# Improving a Nanobody Against a DUF4873 Domain

The target is a DUF4873 domain-containing protein from Mycobacteriaceae.

Target sequence: MSEHGTDDDIFDGTAVITAGEFTTESRVRLIGFFNPLDGKFHWQGTIYAKPEGGELRGGTQVIIAVGDTSAQGRITEQTPWGHFSVAGVGAPPYPLSEIELDVAN

Starting nanobody (VHH), numbered sequentially along the chain: QVQLVESGGGVVQTGDSLMLSCTVSGHISNIFLMGWFRQTPRKQREFVAAILAKNGNPIYGNSVKGRFTVSRDNAKNMVYLRMNSLKPEDTAVYFCAVLKATITRAGDLKAYKYWGQGTQVTVSS

Predicted complex (target, then binder):
Amino acid sequence: MSEHGTDDDIFDGTAVITAGEFTTESRVRLIGFFNPLDGKFHWQGTIYAKPEGGELRGGTQVIIAVGDTSAQGRITEQTPWGHFSVAGVGAPPYPLSEIELDVAN
Amino acid sequence: QVQLVESGGGVVQTGDSLMLSCTVSGHISNIFLMGWFRQTPRKQREFVAAILAKNGNPIYGNSVKGRFTVSRDNAKNMVYLRMNSLKPEDTAVYFCAVLKATITRAGDLKAYKYWGQGTQVTVSS
């Protein structure tokens, strides 16, 4: 029985989320994978901030920064728990393992 | 507990460039945003630009996007505003401000608790 890859590329930590003029520190939990259908690295996950306005509504483009690395994503939905789902394509805002880097190339 | 001093204002011509500086001192360890605002008579202070203290990512107001650049020098505790292609409507008193809250709109005046005294920029035709 072959073992398929583990989910070693989860990032769970603090990021800075920016959408237009709105900005916040937030916990995020992000995971990525290479999608062979389009040949690109994809990442997605949850932003745990709960802003009072509509700053993170579905369709909103955001910049997510972890340390010195930033990436653009898009809010896909608000979860039932009041958090926000986000997705992006290309290099993620968190560091990739060497295995993930090989797949992304 | 945070002190801010702007410099670099003056009288310039339409189309000129000018760089404003803000020296930030005091209890600066937990600053989240460093911002630039401007004010003309009879108006509220208008958001110009801000920079995230930790990573240097900028946020711009709509009226200056593409013409102004905000930057920082963490070694000198300075924030800069480079203003290119100046127009008479950019004439204002420019203020540096900082905030420490970690959830905000960058243009929310009430979130900024520490302000400089301002520097006058006058753009003549």

The structures here are computational models, and each change in binding was likewise predicted, not measured.

## I59K with G107K

This variant carries two mutations, I59K in CDR2 and G107K in CDR3. Together they are predicted to destabilize the complex severely, so the starting nanobody remains the parent sequence. In the parent, binder I59 lies against target T18, E21 and T23, while the backbone of G107 hydrogen-bonds to E21. The variant has no reliable modelled placement, so its new contacts are unknown. Lysine could in principle attract the acidic E21, but that possible gain evidently does not compensate. A likely problem is the loss of a greasy side chain at 59, though the pair cannot be separated.

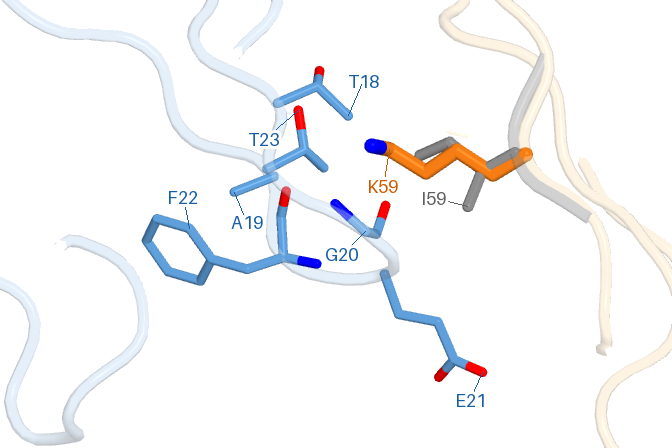
I59K, laid onto the parent's pose, near target residues T18, E21 and T23; the old side chain is gray, the new one orange and the target blue. Only one of the repeated predictions is pictured each time, with dashes for its possible hydrogen bonds; only those that persist from model to model count as bonds in the text.

## I103H with G107R

Both mutations fall in CDR3: I103H and G107R. The modelled interface deteriorates sharply, and the parent sequence is unchanged. I103 sits against target F22 and T24, and G107 again supplies its backbone hydrogen bond to E21. The model gives no dependable position for either new side chain. Arginine, like lysine before it, places a long, charged group where glycine has no side chain, which may crowd the loop. How much I103H contributes is unresolved.

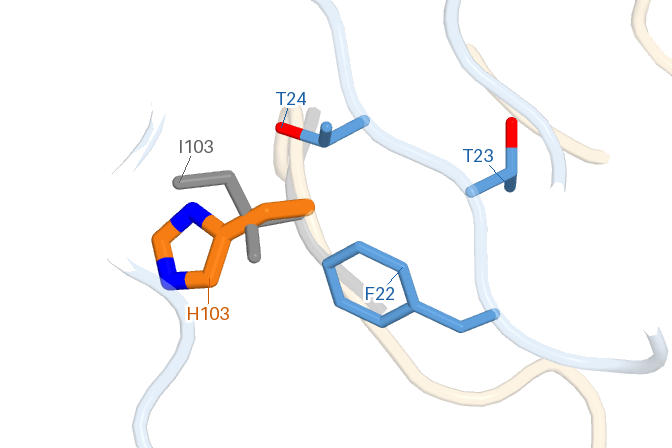
I103H beside target residues F22, T23 and T24.

## I103V with L109F

Two more CDR3 mutations are paired here, I103V and L109F. The combination is computed to be unfavorable, by a plain margin, and is not carried forward. I103V trims the side chain that touches F22 and T24. L109F enlarges one that has no lasting target contact in the parent. The variant's pose is too uncertain to show what replaces the old contacts, so the contacts do not say which mutation is at fault.

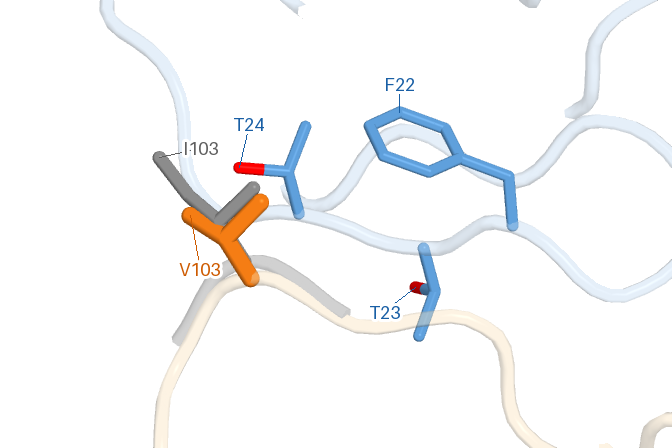
I103V beside target residues F22, T23 and T24.

## N55V

A single CDR2 mutation, N55V, is tested alone. The modelled interface improves, and N55V enters the parent sequence. N55 only grazes target A65 and G67, whereas V55 settles against V16 and A65. Nearby, binder L52 also picks up a contact with T23. The probable reason is polarity: valine offers a nonpolar surface to the nonpolar V16 and A65, where asparagine offers an amide.

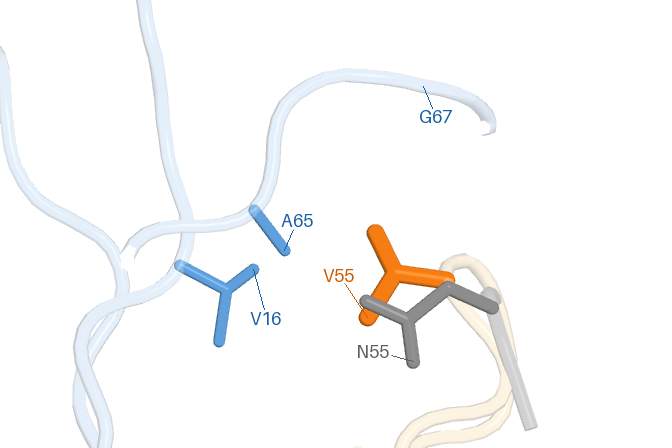
N55V beside target residues V16, A65 and G67.

## R105S with A106S

Neighboring CDR3 residues change together: R105S and A106S. The pair is predicted to destabilize the complex severely, leaving the parent sequence as it was. R105 lightly touches target E21, F22 and E55; A106 pairs backbone to backbone with E21. Neither serine can be placed reliably. One plausible cost is the loss of arginine's positive charge close to two glutamates, but A106S could also contribute.

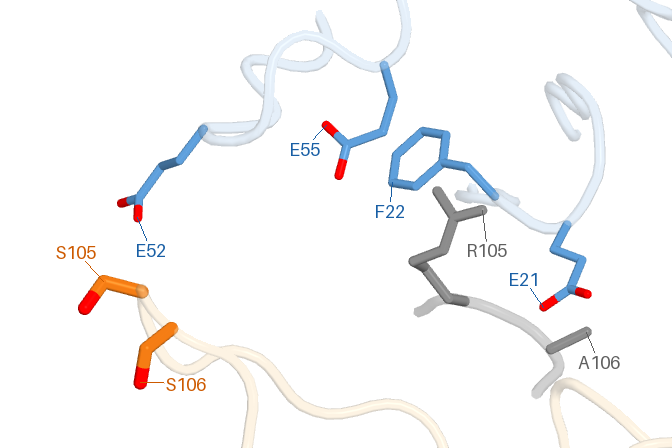
R105S and A106S, laid onto the parent's pose, near target residues E21, F22 and E55.

## L52I with K100L

This variant joins L52I in CDR2 to K100L in CDR3. It is computed to be favorable, and both mutations are carried forward. L52 rests against target V16 and T23; I52 keeps V16 but gives up T23. Residue 100 has no steady target contact before or after the change. The contact list therefore does not account for the gain, and the credit cannot be divided between the two mutations.

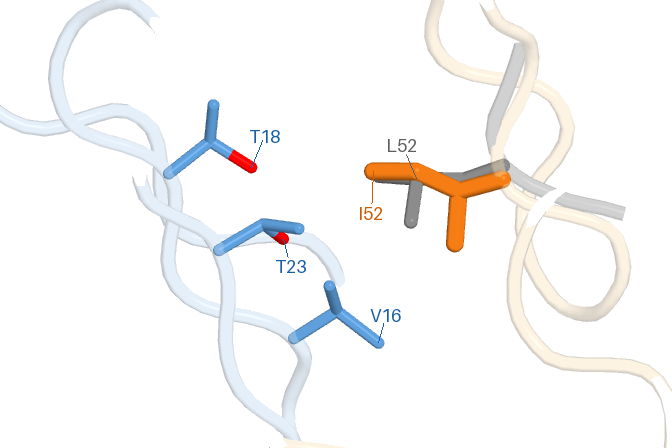
L52I beside target residues V16, T18 and T23.

## A106F

A106F changes one CDR3 residue. The modelled interface deteriorates sharply, and A106 stays in the parent sequence. This alanine forms a backbone-to-backbone hydrogen bond with target E21, an interaction that does not itself depend on the side chain. The variant's placement is unreliable, so the fate of that bond is unknown. Size is the likely difficulty: phenylalanine puts a large ring where the parent has only a methyl group.

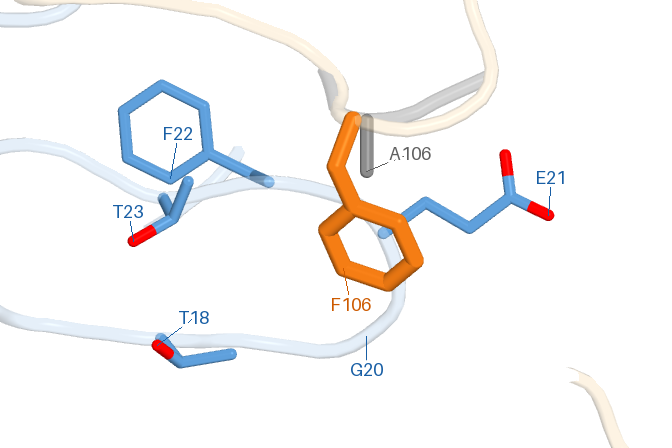
A106F beside target residues E21, F22 and T23.

## I52Y with T102Y

Two tyrosines arrive together, through I52Y in CDR2 and T102Y in CDR3. Their combination is computed to be highly unfavorable, and neither is kept. I52 lies against target V16, while the backbone of T102 hydrogen-bonds to T24 and pairs with the backbone of E25. The model cannot settle on a position for the variant. Both changes add considerable bulk, which may disturb close packing, but this variant alone does not show which one matters.

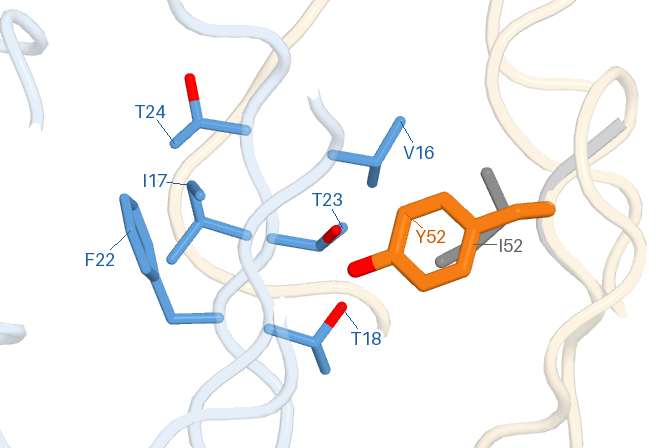
I52Y, laid onto the parent's pose, near target residues V16, T18 and T23.

## I28T

The single mutation I28T lies in CDR1. It is predicted to leave the stability of the complex essentially unchanged, and the parent sequence is retained. Neither I28 nor T28 makes a steady target contact. That fits the result: exchanging a greasy side chain for a polar one should matter little to binding where the target is out of reach.

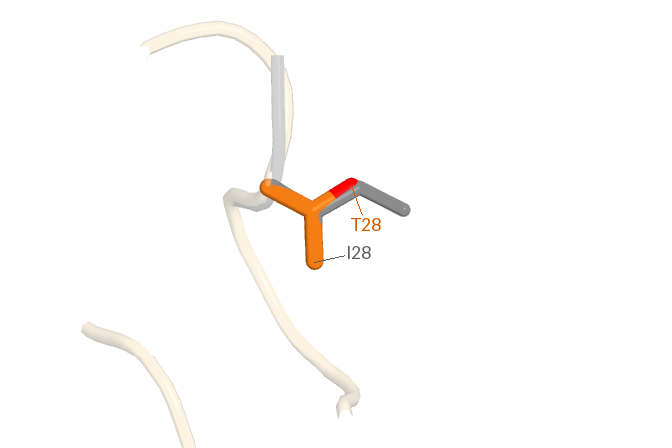
I28T, with no target residue close enough to be drawn.

## V55L with R105Y

V55L in CDR2 is combined with R105Y in CDR3. The modelled interface deteriorates sharply, so V55 and R105 both remain. V55 occupies a spot against target V16 and A65; R105 lightly touches E21, F22 and E55. No trustworthy pose shows where the replacements go. Leucine is still greasy but larger than valine, and tyrosine lacks arginine's positive charge. Either difference could be harmful, and the paired test does not separate them.

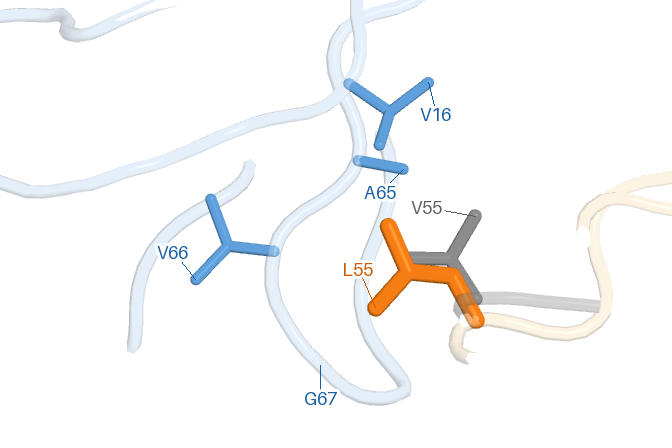
V55L beside target residues V16, A65 and G67.

## T104F with R105L

Adjacent CDR3 residues change in this variant, T104F and R105L. Together they are predicted to destabilize the complex severely, and the parent sequence stands. T104 pairs with target T23 through backbone atoms on both sides, and R105 lies near E21, F22 and E55. The new arrangement is not modelled with confidence. R105L again removes a positive charge near glutamates, a possible cause, while T104F adds a bulky ring whose separate effect is unknown.

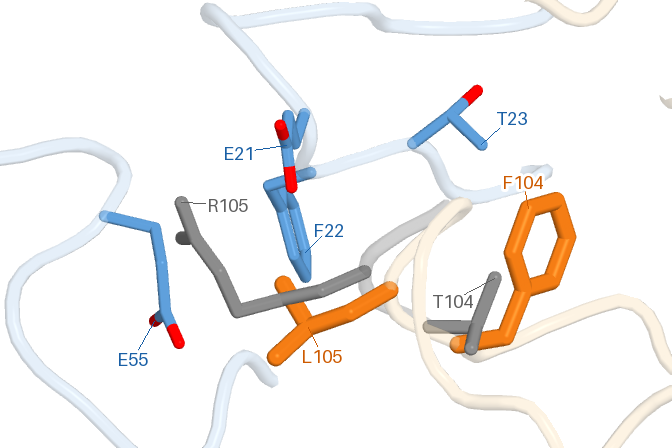
T104F and R105L beside target residues E21, F22, T23 and E55.

## N57M with I103L

N57M in CDR2 accompanies I103L in CDR3. The pair is computed to be neutral, and the parent sequence does not change. N57 hydrogen-bonds to target S70; M57 instead lies against I63. At 103, the parent's isoleucine touches F22, T24 and P51, and leucine keeps the first two. A plausible reading is that the new greasy contact at 57 roughly offsets the lost hydrogen bond, though opposing effects at the two positions are also possible.

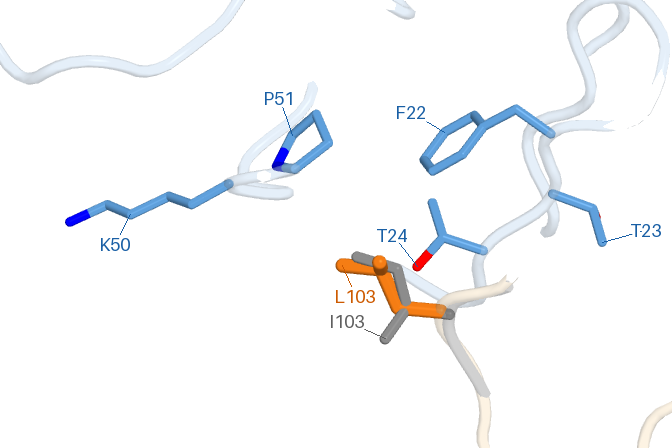
I103L beside target residues F22, T24 and P51.

## I52Y alone

I52Y returns, this time without a second mutation. It is computed to be highly unfavorable, and I52 is retained. The parent residue packs against target V16, but the variant's pose is too uncertain to reveal new contacts. The result shows that I52Y is sufficient on its own for a large predicted loss. Tyrosine is probably too bulky here. What T102Y added to the earlier pair remains unknown.

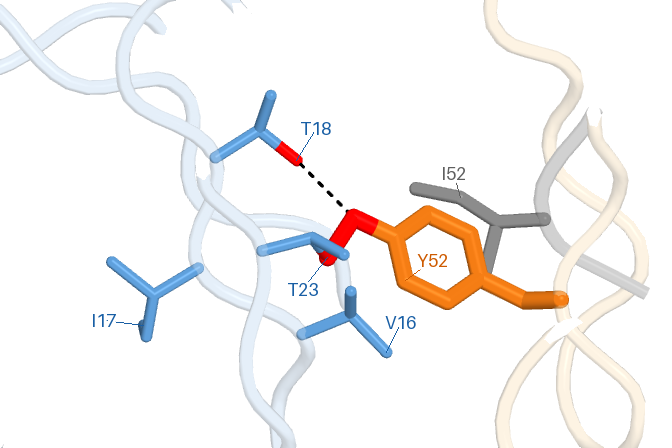
I52Y beside target residues V16, T18 and T23.

## N57I with I103T

Positions 57 and 103 change together again, now as N57I and I103T. The modelled interface improves, and both mutations join the parent sequence. I57 exchanges the hydrogen bond to target S70 for contacts with I63 and A65. T103 still touches F22 and T24, loses P51 and gains a hydrogen bond to T24. Elsewhere, R105 forms a salt bridge with E55, while F32 loses its contact with T24 and T102 its backbone hydrogen bond to T24. Matching a greasy side chain to I63 and A65 probably helps, but the two mutations are not isolated.

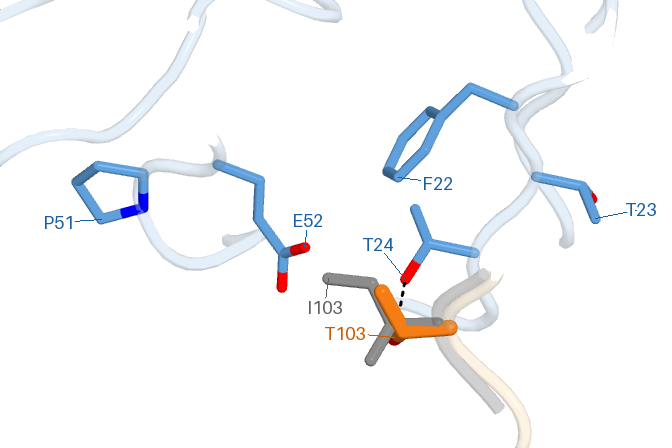
I103T beside target residues F22, T24 and P51.

## T104V

T104V is a single CDR3 mutation. It is predicted to leave the complex about as stable as before, and T104 stays. The backbone-to-backbone hydrogen bond with target T23 survives, and binder I52 gains a contact with T23. Valine is close to threonine in size, which probably lets the loop keep its pairing even without the hydroxyl group.

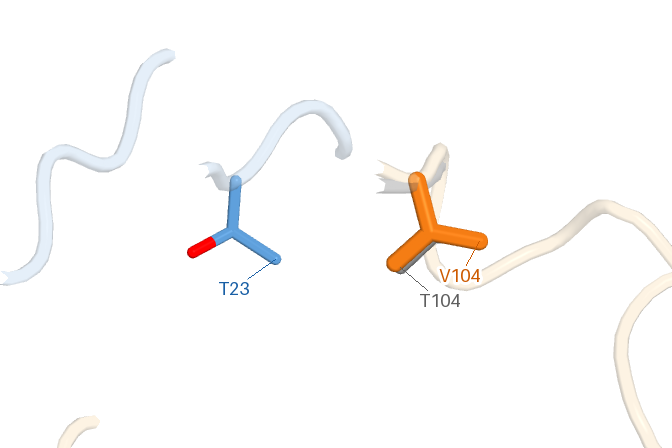
T104V beside target residue T23.

## F32D

F32D replaces an aromatic CDR1 residue with an acidic one. The modelled interface deteriorates sharply, and F32 is retained. F32 lies against target V16 and T23; D32 has no steady target contact. Binder V55 also loses G67 and I59 loses T23, although A106 now rests against E21. The likely reason is that a small, charged side chain cannot replace the broad nonpolar surface of phenylalanine.

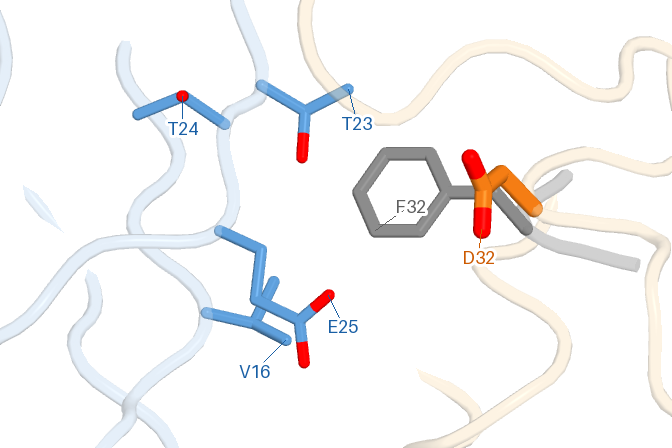
F32D beside target residues V16, T23, T24 and E25.

## I28T in the updated parent

The CDR1 mutation I28T is tested again, now alongside I57 and T103. Once more it is computed to be neutral, and I28 stays. The side chain has no steady target contact in either form, so its distance from the target remains the simplest explanation.

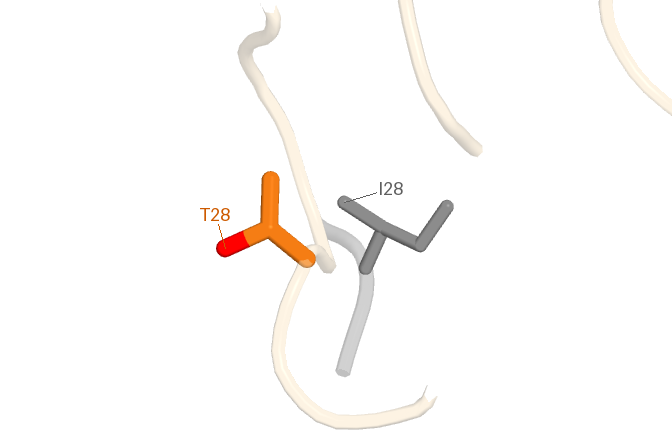
I28T in the updated parent, with no target residue close enough to be drawn.

## I59Y with T102S

The variant combines I59Y in CDR2 with T102S in CDR3. It is predicted to destabilize the complex severely, and the parent sequence is kept. I59 touches target T18, E21 and T23, whereas Y59 retains only E21. S102 preserves the backbone-to-backbone hydrogen bond with E25. Contacts from L33 to T23, F47 to E21 and I57 to I63 also disappear. The larger, more polar tyrosine probably fits the site of I59 poorly, but T102S is not excluded as a contributor.

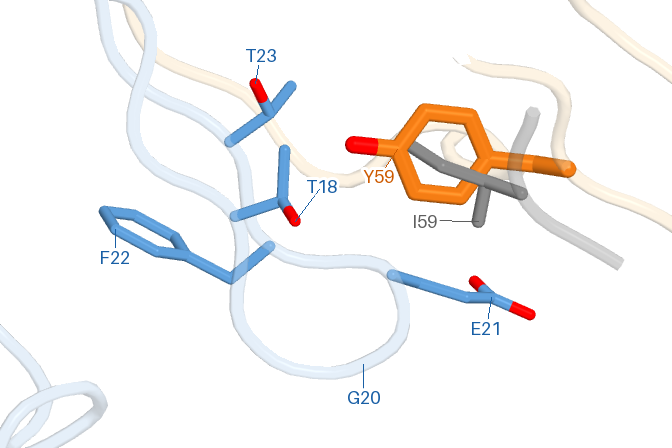
I59Y beside target residues T18, E21 and T23.

## The final design

The best design carries L52I, N55V, N57I, K100L and I103T. Its modelled interface improves greatly over that of the starting nanobody.

Final sequence: QVQLVESGGGVVQTGDSLMLSCTVSGHISNIFLMGWFRQTPRKQREFVAAIIAKVGIPIYGNSVKGRFTVSRDNAKNMVYLRMNSLKPEDTAVYFCAVLLATTTRAGDLKAYKYWGQGTQVTVSS

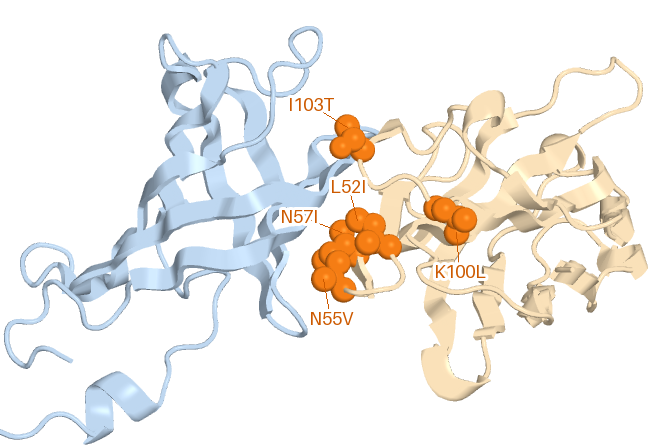
The whole final complex, with the target pale blue, the binder pale orange and the changed side chains as orange spheres.

## What this target wants from a binder

The predictions favor a fitted, nonpolar CDR2 surface facing V16, I63 and A65 of the target. Valine at 55 has the clearest support, since N55V was tested alone. Isoleucine at 57 is promising, but it arrived with I103T. At 52, isoleucine is accepted and tyrosine is not. Position 59 favors isoleucine; lysine and tyrosine both accompanied large predicted losses, each with a second mutation. In CDR1, F32 should stay aromatic rather than become acidic.

CDR3 contributes mainly through backbone hydrogen bonds to T23, E21 and E25. Side chains there should leave that pairing undisturbed: valine is tolerated at 104, and phenylalanine is costly at 106. Glycine is the safer choice at 107, though its replacements were tested only in pairs. Threonine at 103 can add a hydrogen bond to T24. Arginine at 105 suits the nearby E55, and all three of its replacements appeared in poor variants, never alone. K54, which forms a salt bridge with E25, was never varied and is sensibly left in place.

The main things to avoid are oversized rings in tight positions and charge in place of greasy contacts. Position 28, far from the target, offers little predicted leverage on binding.